Substitutions in a nanobody against a bacterial ABM domain protein

The target is a bacterial ABM domain-containing protein, or possibly one domain of it, and the binder is a 112-residue nanobody.

Target sequence: MVGGLKVILVKAGHEQEFERLFGELRETMREREPGCLLYALLRSQTNSRSYIVQEQYRDQASLDAHETSEHGKIYFPKIRAVLESITVEYFDVVIS

Starting nanobody: EVQLVESGGGLVQAGGSLRLSCVASGIDLGLSPNAWYRQPPGNERDWVATIKGGSTTYADSVKGRFTVSRDNAKNTLYLQMNSLEPEDTATYYCWDFGKWIWGQGTLVTVSS

Folding the sequences together gives this model.
């Protein structure tokens, strides 16, 4: 099982566009990525441009499928274009 | 610090060839899939090609003309572009799926 964390700062004034694009991606993932166990967007309670994406995948093959997905080819560049910064890391699940 | 730096763009006549390079620092290419995207003037950024391990995939518009490859020892991603057409004119960006980063881009202009 693979965990993931994205820490995101959205460009000023692009918060609603980001949430819309993320929502469209997430709905597509529900349909097409059965190996994705968690894909959640959290907004900071103190900085409205700061977000976290919490991710969990069944295995490395499921993460690979997410990264190379046809829907990712469309949505990933659109989402990245509205971000000021992003940090991404993936983890082995040790205790759950 | 993670950086991707694209190079090798330029002016070329239709039918010509170019080879683009993308040098990575602060990350090892090949730990995640890598891709080339392109942004034609006045348009959105479009996917061109992806490499994952030894497997490659291409947009229909470039199949048979473009080849993506990676040299892990040099930490460099390549795009060989043959039989170039004016419609290939764009700024080309390399992308790392794991870190969600691309570089500054390199401009390719294909003249008729």
């Amino acid at each position: 099982m693979v965990g993931g964390l994205k820490v995101i700062l959205v460009k000023a004034g692009h918060e609603q566009e980001f949430e819309r694009l993320f929502g469209e991606l997430r709905e597509t993932m529900r349909e097409r990525e059965p190996g994705c166990l968690l894909y959640a967007l959290l907004r900071s309670q103190t900085n409205s441009r700061s977000y976290i994406v919490q991710e969990q995948y069944r295995d490395q093959a499921s993460l690979d499928a997410h990264e190379t997905s046809e829907h990712g080819k469309i949505y990933f560049p659109k989402i990245r274009a509205v971000l000021e910064s992003i940090t991404v890391e993936y983890f082995d699940v040790v205790i759950s | 610090e993670v950086q991707l730096v694209e190079s090798g763009g330029g002016l070329v006549q239709a039918g010509g060839s170019l080879r683009l390079s993308c040098v990575a620092s602060g990350i090892d290419l090949g730990l995640s899939p890598n891709a080339w995207y392109r942004q034609p003037p006045g348009n959105e950024r479009d996917w061109v090609a992806t490499i994952k391990g030894g497997s490659t995939t291409y947009a229909d518009s470039v199949k048979g003309r473009f080849t993506v490859s990676r040299d892990n020892a040099k930490n460099t991603l390549y795009l060989q572009m043959n039989s170039l057409e004016p419609e290939d004119t764009a700024t080309y960006y390399c992308w790392d799926f794991g870190k969600w980063i691309w570089g500054q881009g390199t401009l390719v202009t294909v003249s008729s």

The site on the target combines a helical surface, running from L63 to R80, with the strand residues K6, I86, V88 and Y90. Residues are numbered sequentially along each chain, not by an antibody scheme. Every structure and outcome here is computed, and none rests on a binding measurement. Each step alters the parent, meaning the best design so far, and is compared with it. Substitutions always refer to the nanobody.

1. The first step is K52Y+W95F+K99D. In CDR2, K52 forms a salt bridge with target D64. In CDR3, W95 lies against target R80, and K99 hydrogen-bonds to the backbone of target V88. The modeled complex suggests that these substitutions greatly loosen binding, and the starting design remains the parent. The variant cannot be placed reliably on the target. Removing both lysines probably costs their polar contacts, but no single substitution can be blamed.

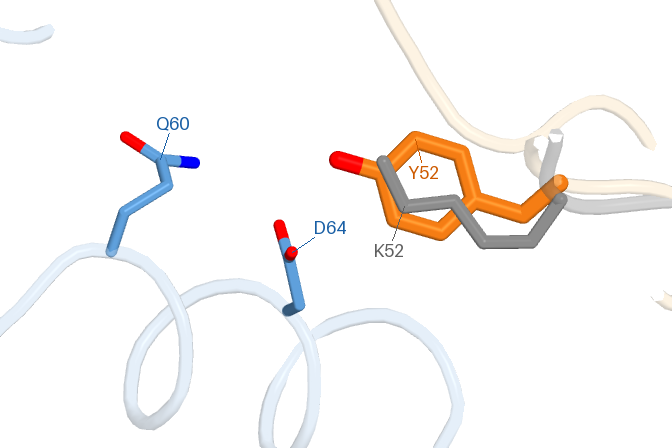
K52Y overlaid on the parent's pose near target Q60 and D64, with the old side chain gray, the new one orange and target residues blue. In every panel, a dashed line is a polar contact in that particular model; some don't hold up in repeat predictions, and the text doesn't count them.

2. Next comes P33A+G54S+F97H. P33 in CDR1 rests against target E67 and T68, G54 in CDR2 makes no lasting contact, and F97 in CDR3 meets target E67 and F76. With these substitutions, the target is predicted to be held more tightly, so the variant becomes the parent. A33 hydrogen-bonds to E67 through its backbone, H97 keeps the phenylalanine's partners, and S54 stays out of contact. Nanobody K52 also gains a salt bridge with E67. Unlike proline, alanine has a backbone NH to donate, which may contribute, although the credit belongs to the set.

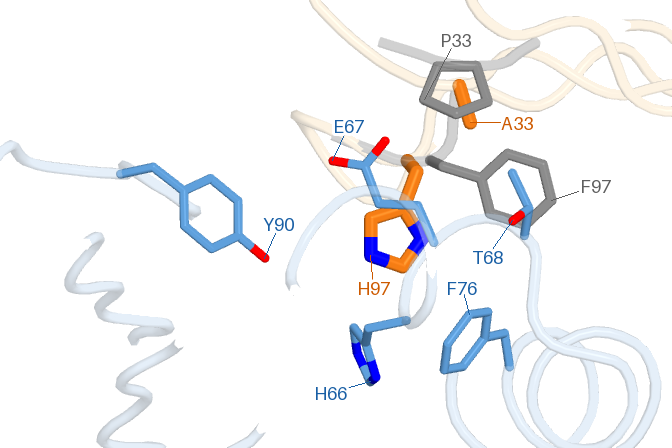
F97H and P33A beside target E67, T68 and F76.

3. W100L alters a CDR3 tryptophan that nestles among target K6, F76, I79, R80, I86 and V88, with its backbone hydrogen-bonded to R80. The predicted consequence for complex formation is a large loss, and the parent stands. No dependable binding pose emerges. Leucine is hydrophobic, but probably too small to replace the broad indole ring in this pocket.

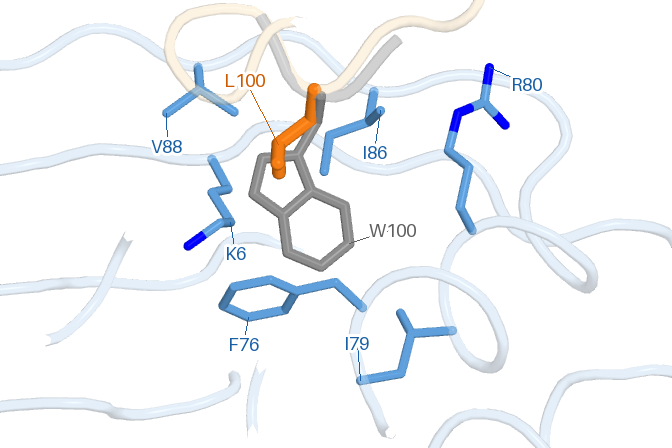
W100L among target K6, F76, I79, R80, I86 and V88.

4. K99D, now made alone, reverses the charge of the lysine that bonds to the backbone of target V88. The model suggests that it loosens binding, and it is set aside. D99 only brushes target I86 and V88. A backbone carbonyl needs a hydrogen-bond donor, which a short carboxylate side chain cannot supply.

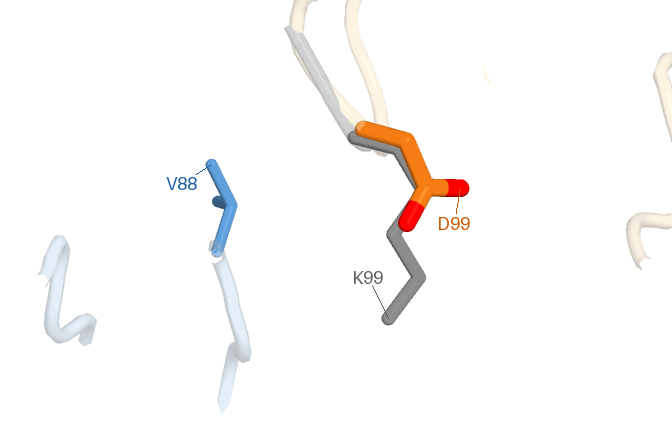
K99D next to target V88.

5. K99Y puts an aromatic ring in place of the same lysine, the partner of target V88. Should it be adopted, the target is expected to be held more weakly, so K99 stays. Y99 also merely grazes target I86 and V88. Tyrosine can donate a hydrogen bond, but its rigid ring presumably cannot position the donor as lysine's flexible chain does.

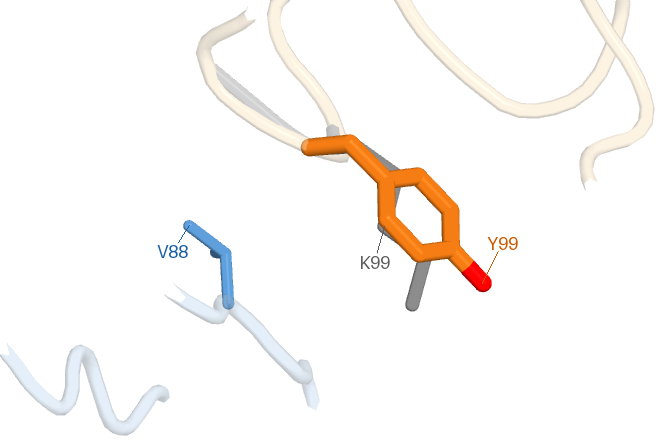
K99Y next to target V88.

6. T57D changes a CDR2 threonine that lightly touches target K73. The computed effect on complex formation is a gain, and this variant becomes the parent. D57 forms a salt bridge with K73. It also lies near the like charge of target E70, but the attraction evidently outweighs that repulsion.

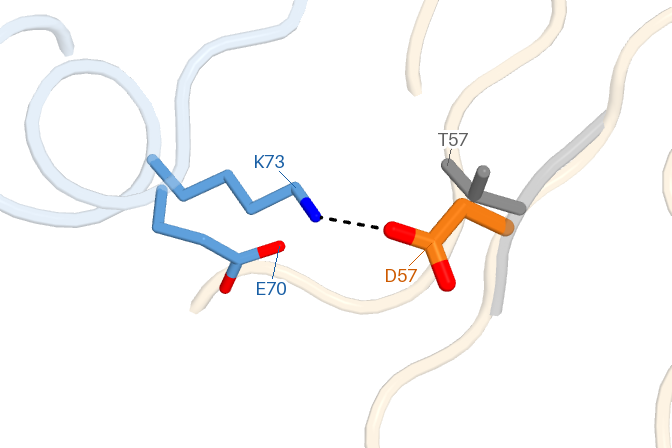
T57D near target E70 and K73.

7. A33R enlarges the CDR1 residue that sits against target E67 and bonds to it through the backbone. The modeled complex points to much looser binding, and A33 is retained. R33 makes salt bridges with target D64 and E67 and touches T68. However, the backbone bond disappears, and nanobody K52 loses both its packing against D64 and its bridge to E67. The arginine appears to compete with K52 for the same acidic patch, so its new bridges come at a high price.

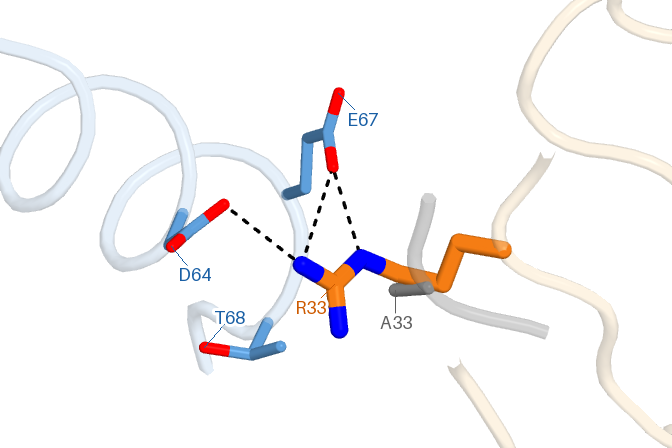
A33R beside target D64, E67 and T68.

8. This step combines S32D+G98S+K99H. S32 in CDR1 grazes target E67, G98 in CDR3 grazes target V88 and Y90, and K99 bonds to the V88 backbone. With all three in place, the target is predicted to be held far more weakly, and the parent is kept. D32 brings a negative charge close to E67, and nanobody A33 loses its hold on that glutamate. S98 and H99 make only glancing contacts. Charge repulsion and the missing V88 bond may both contribute.

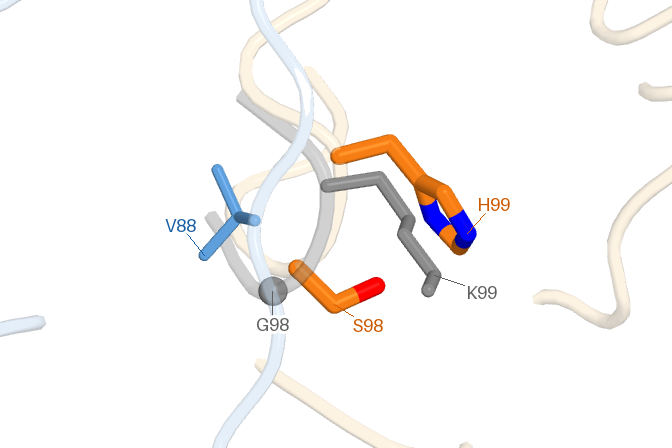
K99H and G98S near target V88.

9. D57K reverses the charge of the aspartate that pairs with target K73 and neighbors target E70. The predicted result is a large loss, so D57 stays. K57 scarcely reaches target T68 and K73, and forms no bridge with E70. The likely reason is that an attraction to K73 has been exchanged for a like charge, with nothing to compensate.

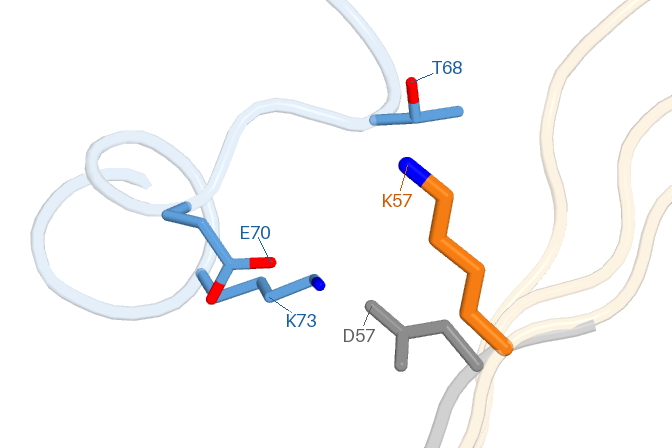
D57K near target T68, E70 and K73.

10. T50V replaces the hydroxyl of a CDR2 threonine with a methyl group. The threonine makes only faint contact with target T68 and K73. The model suggests looser binding, and the parent is unchanged. V50 actually sits more closely against T68, so the contacts do not explain the loss. The hydroxyl may suit these polar surroundings better.

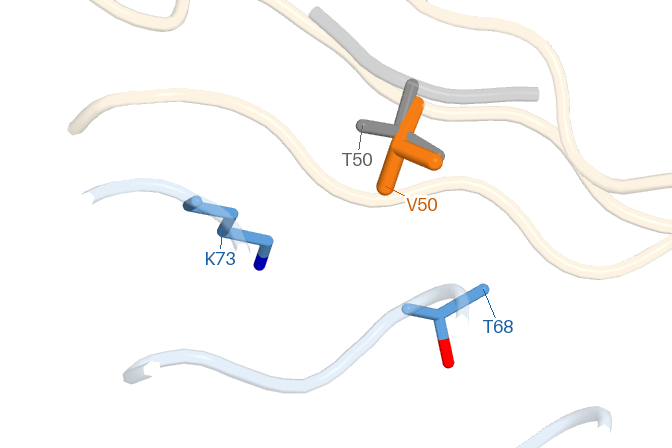
T50V beside target T68 and K73.

11. In D57E+H97N+G98Y, the residues replaced are D57, paired with target K73; H97, against target E67 and F76; and G98, at the fringe of target V88 and Y90. Should the set be adopted, the expected hold on the target is weaker, so it is dropped. E57 preserves the salt bridge, N97 bonds to the E67 backbone, and Y98 bonds to target Q60 and leans on E67. Yet position 97 no longer meets F76, and nanobody A33 loses its backbone bond to E67. Those losses may outweigh the added hydrogen bonds.

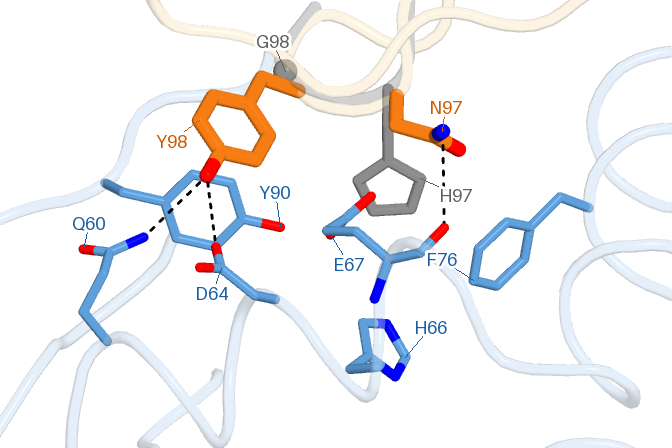
H97N and G98Y near target Q60, E67, F76 and Y90.

12. A33G+D57T+W100S touches all three CDRs. A33 bonds to target E67, D57 pairs with target K73, and W100 fills the pocket around target F76 and I79. The computed consequence is a large loss, and the parent stands. The variant finds no convincing position on the target. Steps 3 and 6 suggest that losing the tryptophan and the aspartate both count against it, while the effect of glycine cannot be separated.

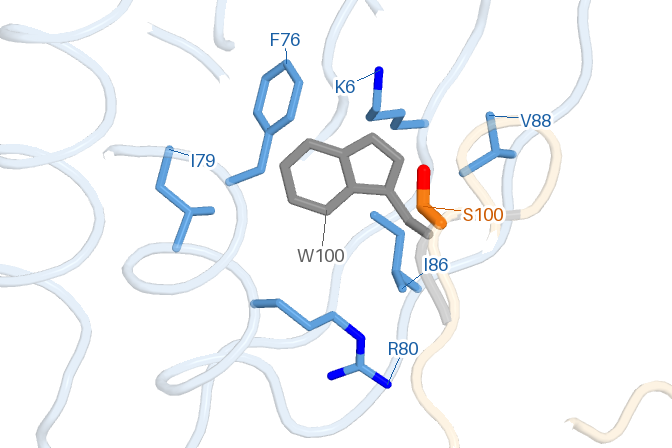
W100S overlaid on the parent's pose among target K6, F76, I79, R80, I86 and V88.

13. W100I offers a β-branched side chain to the pocket where tryptophan contacts target K6, F76, I79, R80, I86 and V88. The modeling suggests far looser binding, and W100 is kept. As with leucine, no trustworthy pose results. Hydrophobicity alone seems insufficient, and the size and flat shape of the ring probably matter.

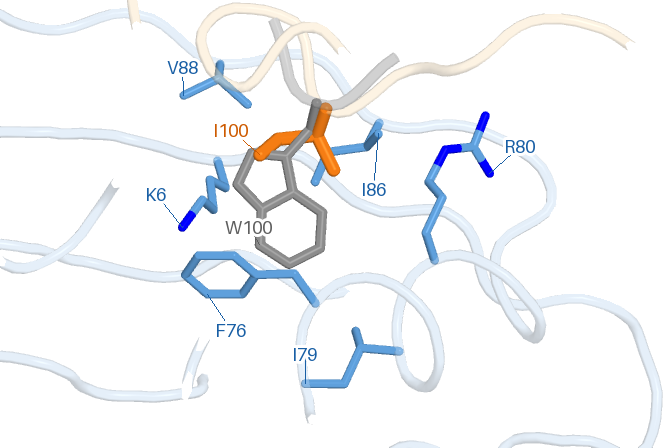
W100I among target K6, F76, I79, R80, I86 and V88.

14. D57E+K99A+W100A lengthens the acid paired with target K73 and truncates the CDR3 residues that bond to target V88 and fill the adjoining pocket. With these substitutions, the target is predicted to be held much more weakly, and the parent remains. The binding pose is uncertain. Since glutamate keeps the K73 bridge in step 11, the two alanines are the likelier cause, though neither is tested alone.

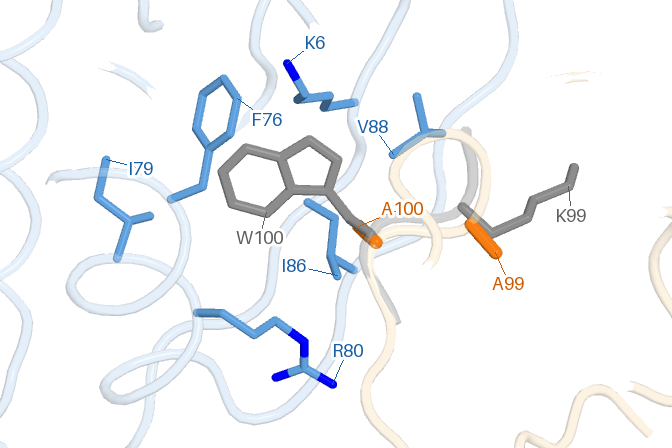
W100A and K99A near target F76, I79, R80, I86 and V88.

15. A33T+W95R+H97V replaces A33, which bonds to target E67; W95, which lies against target R80; and H97, which meets E67 and target F76. The predicted effect on complex formation is a large loss, and none is carried forward. The nanobody adopts a different pose, in which T33 has no lasting contact, R95 bridges to E67 and V97 touches target Y90. An arginine facing R80 might disfavor the original arrangement, but the shift makes individual effects hard to assign.

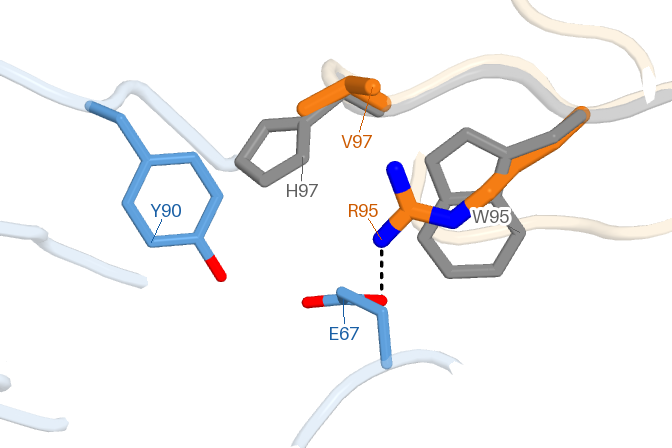
H97V and W95R near target E67 and Y90, with the parent overlaid on the variant's pose.

16. D57W exchanges the aspartate paired with target K73 for a large aromatic residue. The modeled complex suggests that this loosens binding, so D57 is retained. W57 settles against target T68, but the added packing apparently does not repay the lost salt bridge.

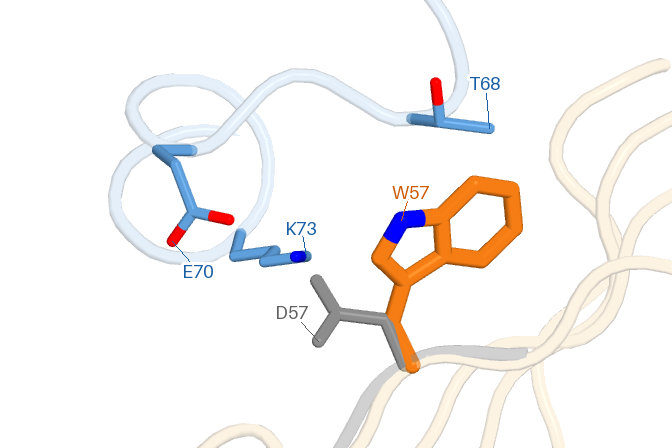
D57W near target T68, E70 and K73.

17. The next step is T50N+D57N+W95F. T50 skims target T68 and K73, D57 pairs with K73, and W95 rests against target R80. Should these be adopted, a far weaker hold is predicted, and the parent stays. N50 remains marginal, N57 has no stable contact, and F95 only brushes target F76. Nanobody R45 gains contact with target P77, and H97 bonds to the target E67 backbone. However, K52 loses its bridge to E67, and W100 loses its contact with target I79 and its backbone bond to R80. The neutralized acid and the disturbed tryptophan pocket plausibly share the blame.

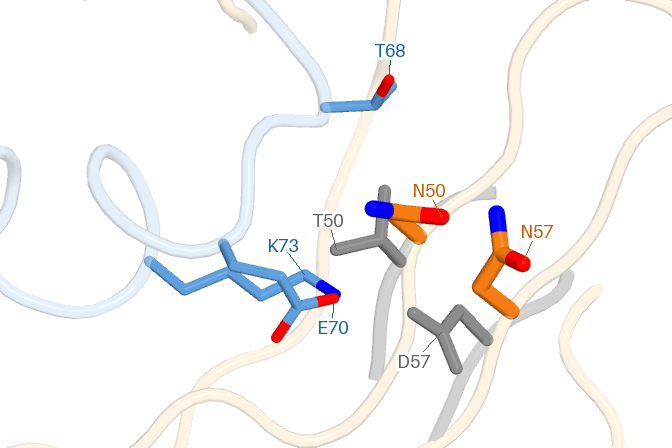
T50N and D57N near target T68, E70 and K73.

18. S32A+D57W+G98R alters the salt-bridge partner of target K73 together with two peripheral residues, S32 near target E67 and G98 near target V88 and Y90. The computed outcome is a loss, and the parent is kept. W57 again lies against target T68, while A32 and R98 remain at the margins. The result resembles D57W alone, so the missing salt bridge may be enough to explain it.

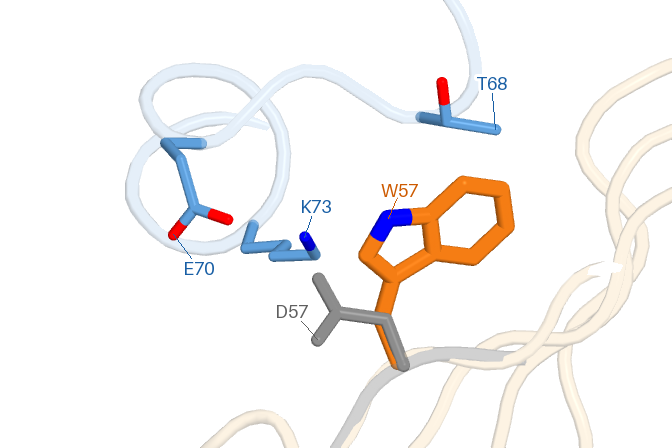
D57W, as part of the combined variant, near target T68, E70 and K73.

19. S32H places an imidazole ring in CDR1, where serine only grazes target E67. The modeled complex suggests that it tightens binding, and the variant becomes the parent. H32 hydrogen-bonds to E67 and lies against both that residue and target Y90, although nanobody K52 gives up its bridge to E67. Histidine probably suits the position because it offers both a donor for the carboxylate and a ring for the tyrosine.

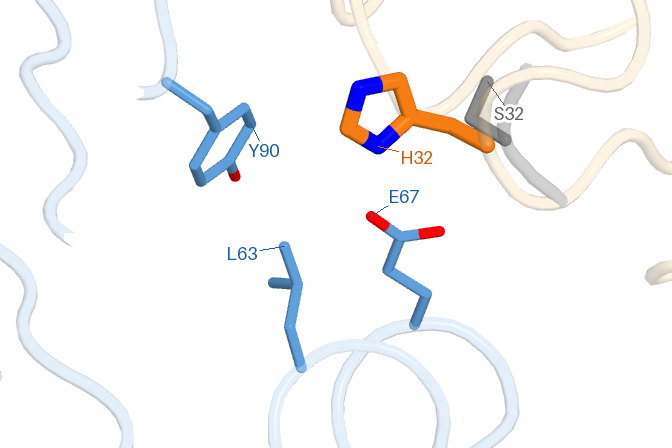
S32H beside target L63, E67 and Y90.

The best design is the product of step 19 and carries S32H+P33A+G54S+T57D+F97H. It is predicted to bind far better than the starting nanobody, and its interface is modeled with confidence.

Final nanobody: EVQLVESGGGLVQAGGSLRLSCVASGIDLGLHANAWYRQPPGNERDWVATIKGSSTDYADSVKGRFTVSRDNAKNTLYLQMNSLEPEDTATYYCWDHGKWIWGQGTLVTVSS

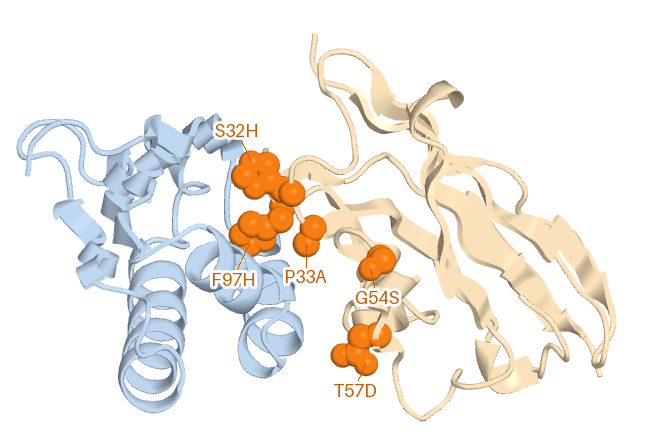
The whole final complex, with the target pale blue, the nanobody pale orange and the side chains that differ from the start shown as orange spheres.

The predictions favor a binder that fills the pocket formed by target K6, F76, I79, R80, I86 and V88 with tryptophan at position 100. Beside it, they favor a long, flexible donor, K99, for the target V88 backbone. Nanobody W95, W102, Y37 and W47 supply aromatic packing along target R80, P77 and K73, although their individual contributions are not isolated.

On the helical surface, the predictions favor carefully placed polar groups. Target K73 calls for an acid at position 57, and target D64 is paired with nanobody K52. Around target E67, the favored arrangement has histidine at 32, a small residue with a free backbone NH at 33, and a ring at 97 that also reaches target F76. Threonine is preferred to valine at 50.

The changes to avoid, on these predictions, are smaller side chains at 100, aspartate or tyrosine at 99, lysine or tryptophan at 57, arginine at 33, and probably an acid at 32. An added contact appears to help only when it is worth more than the contacts it displaces.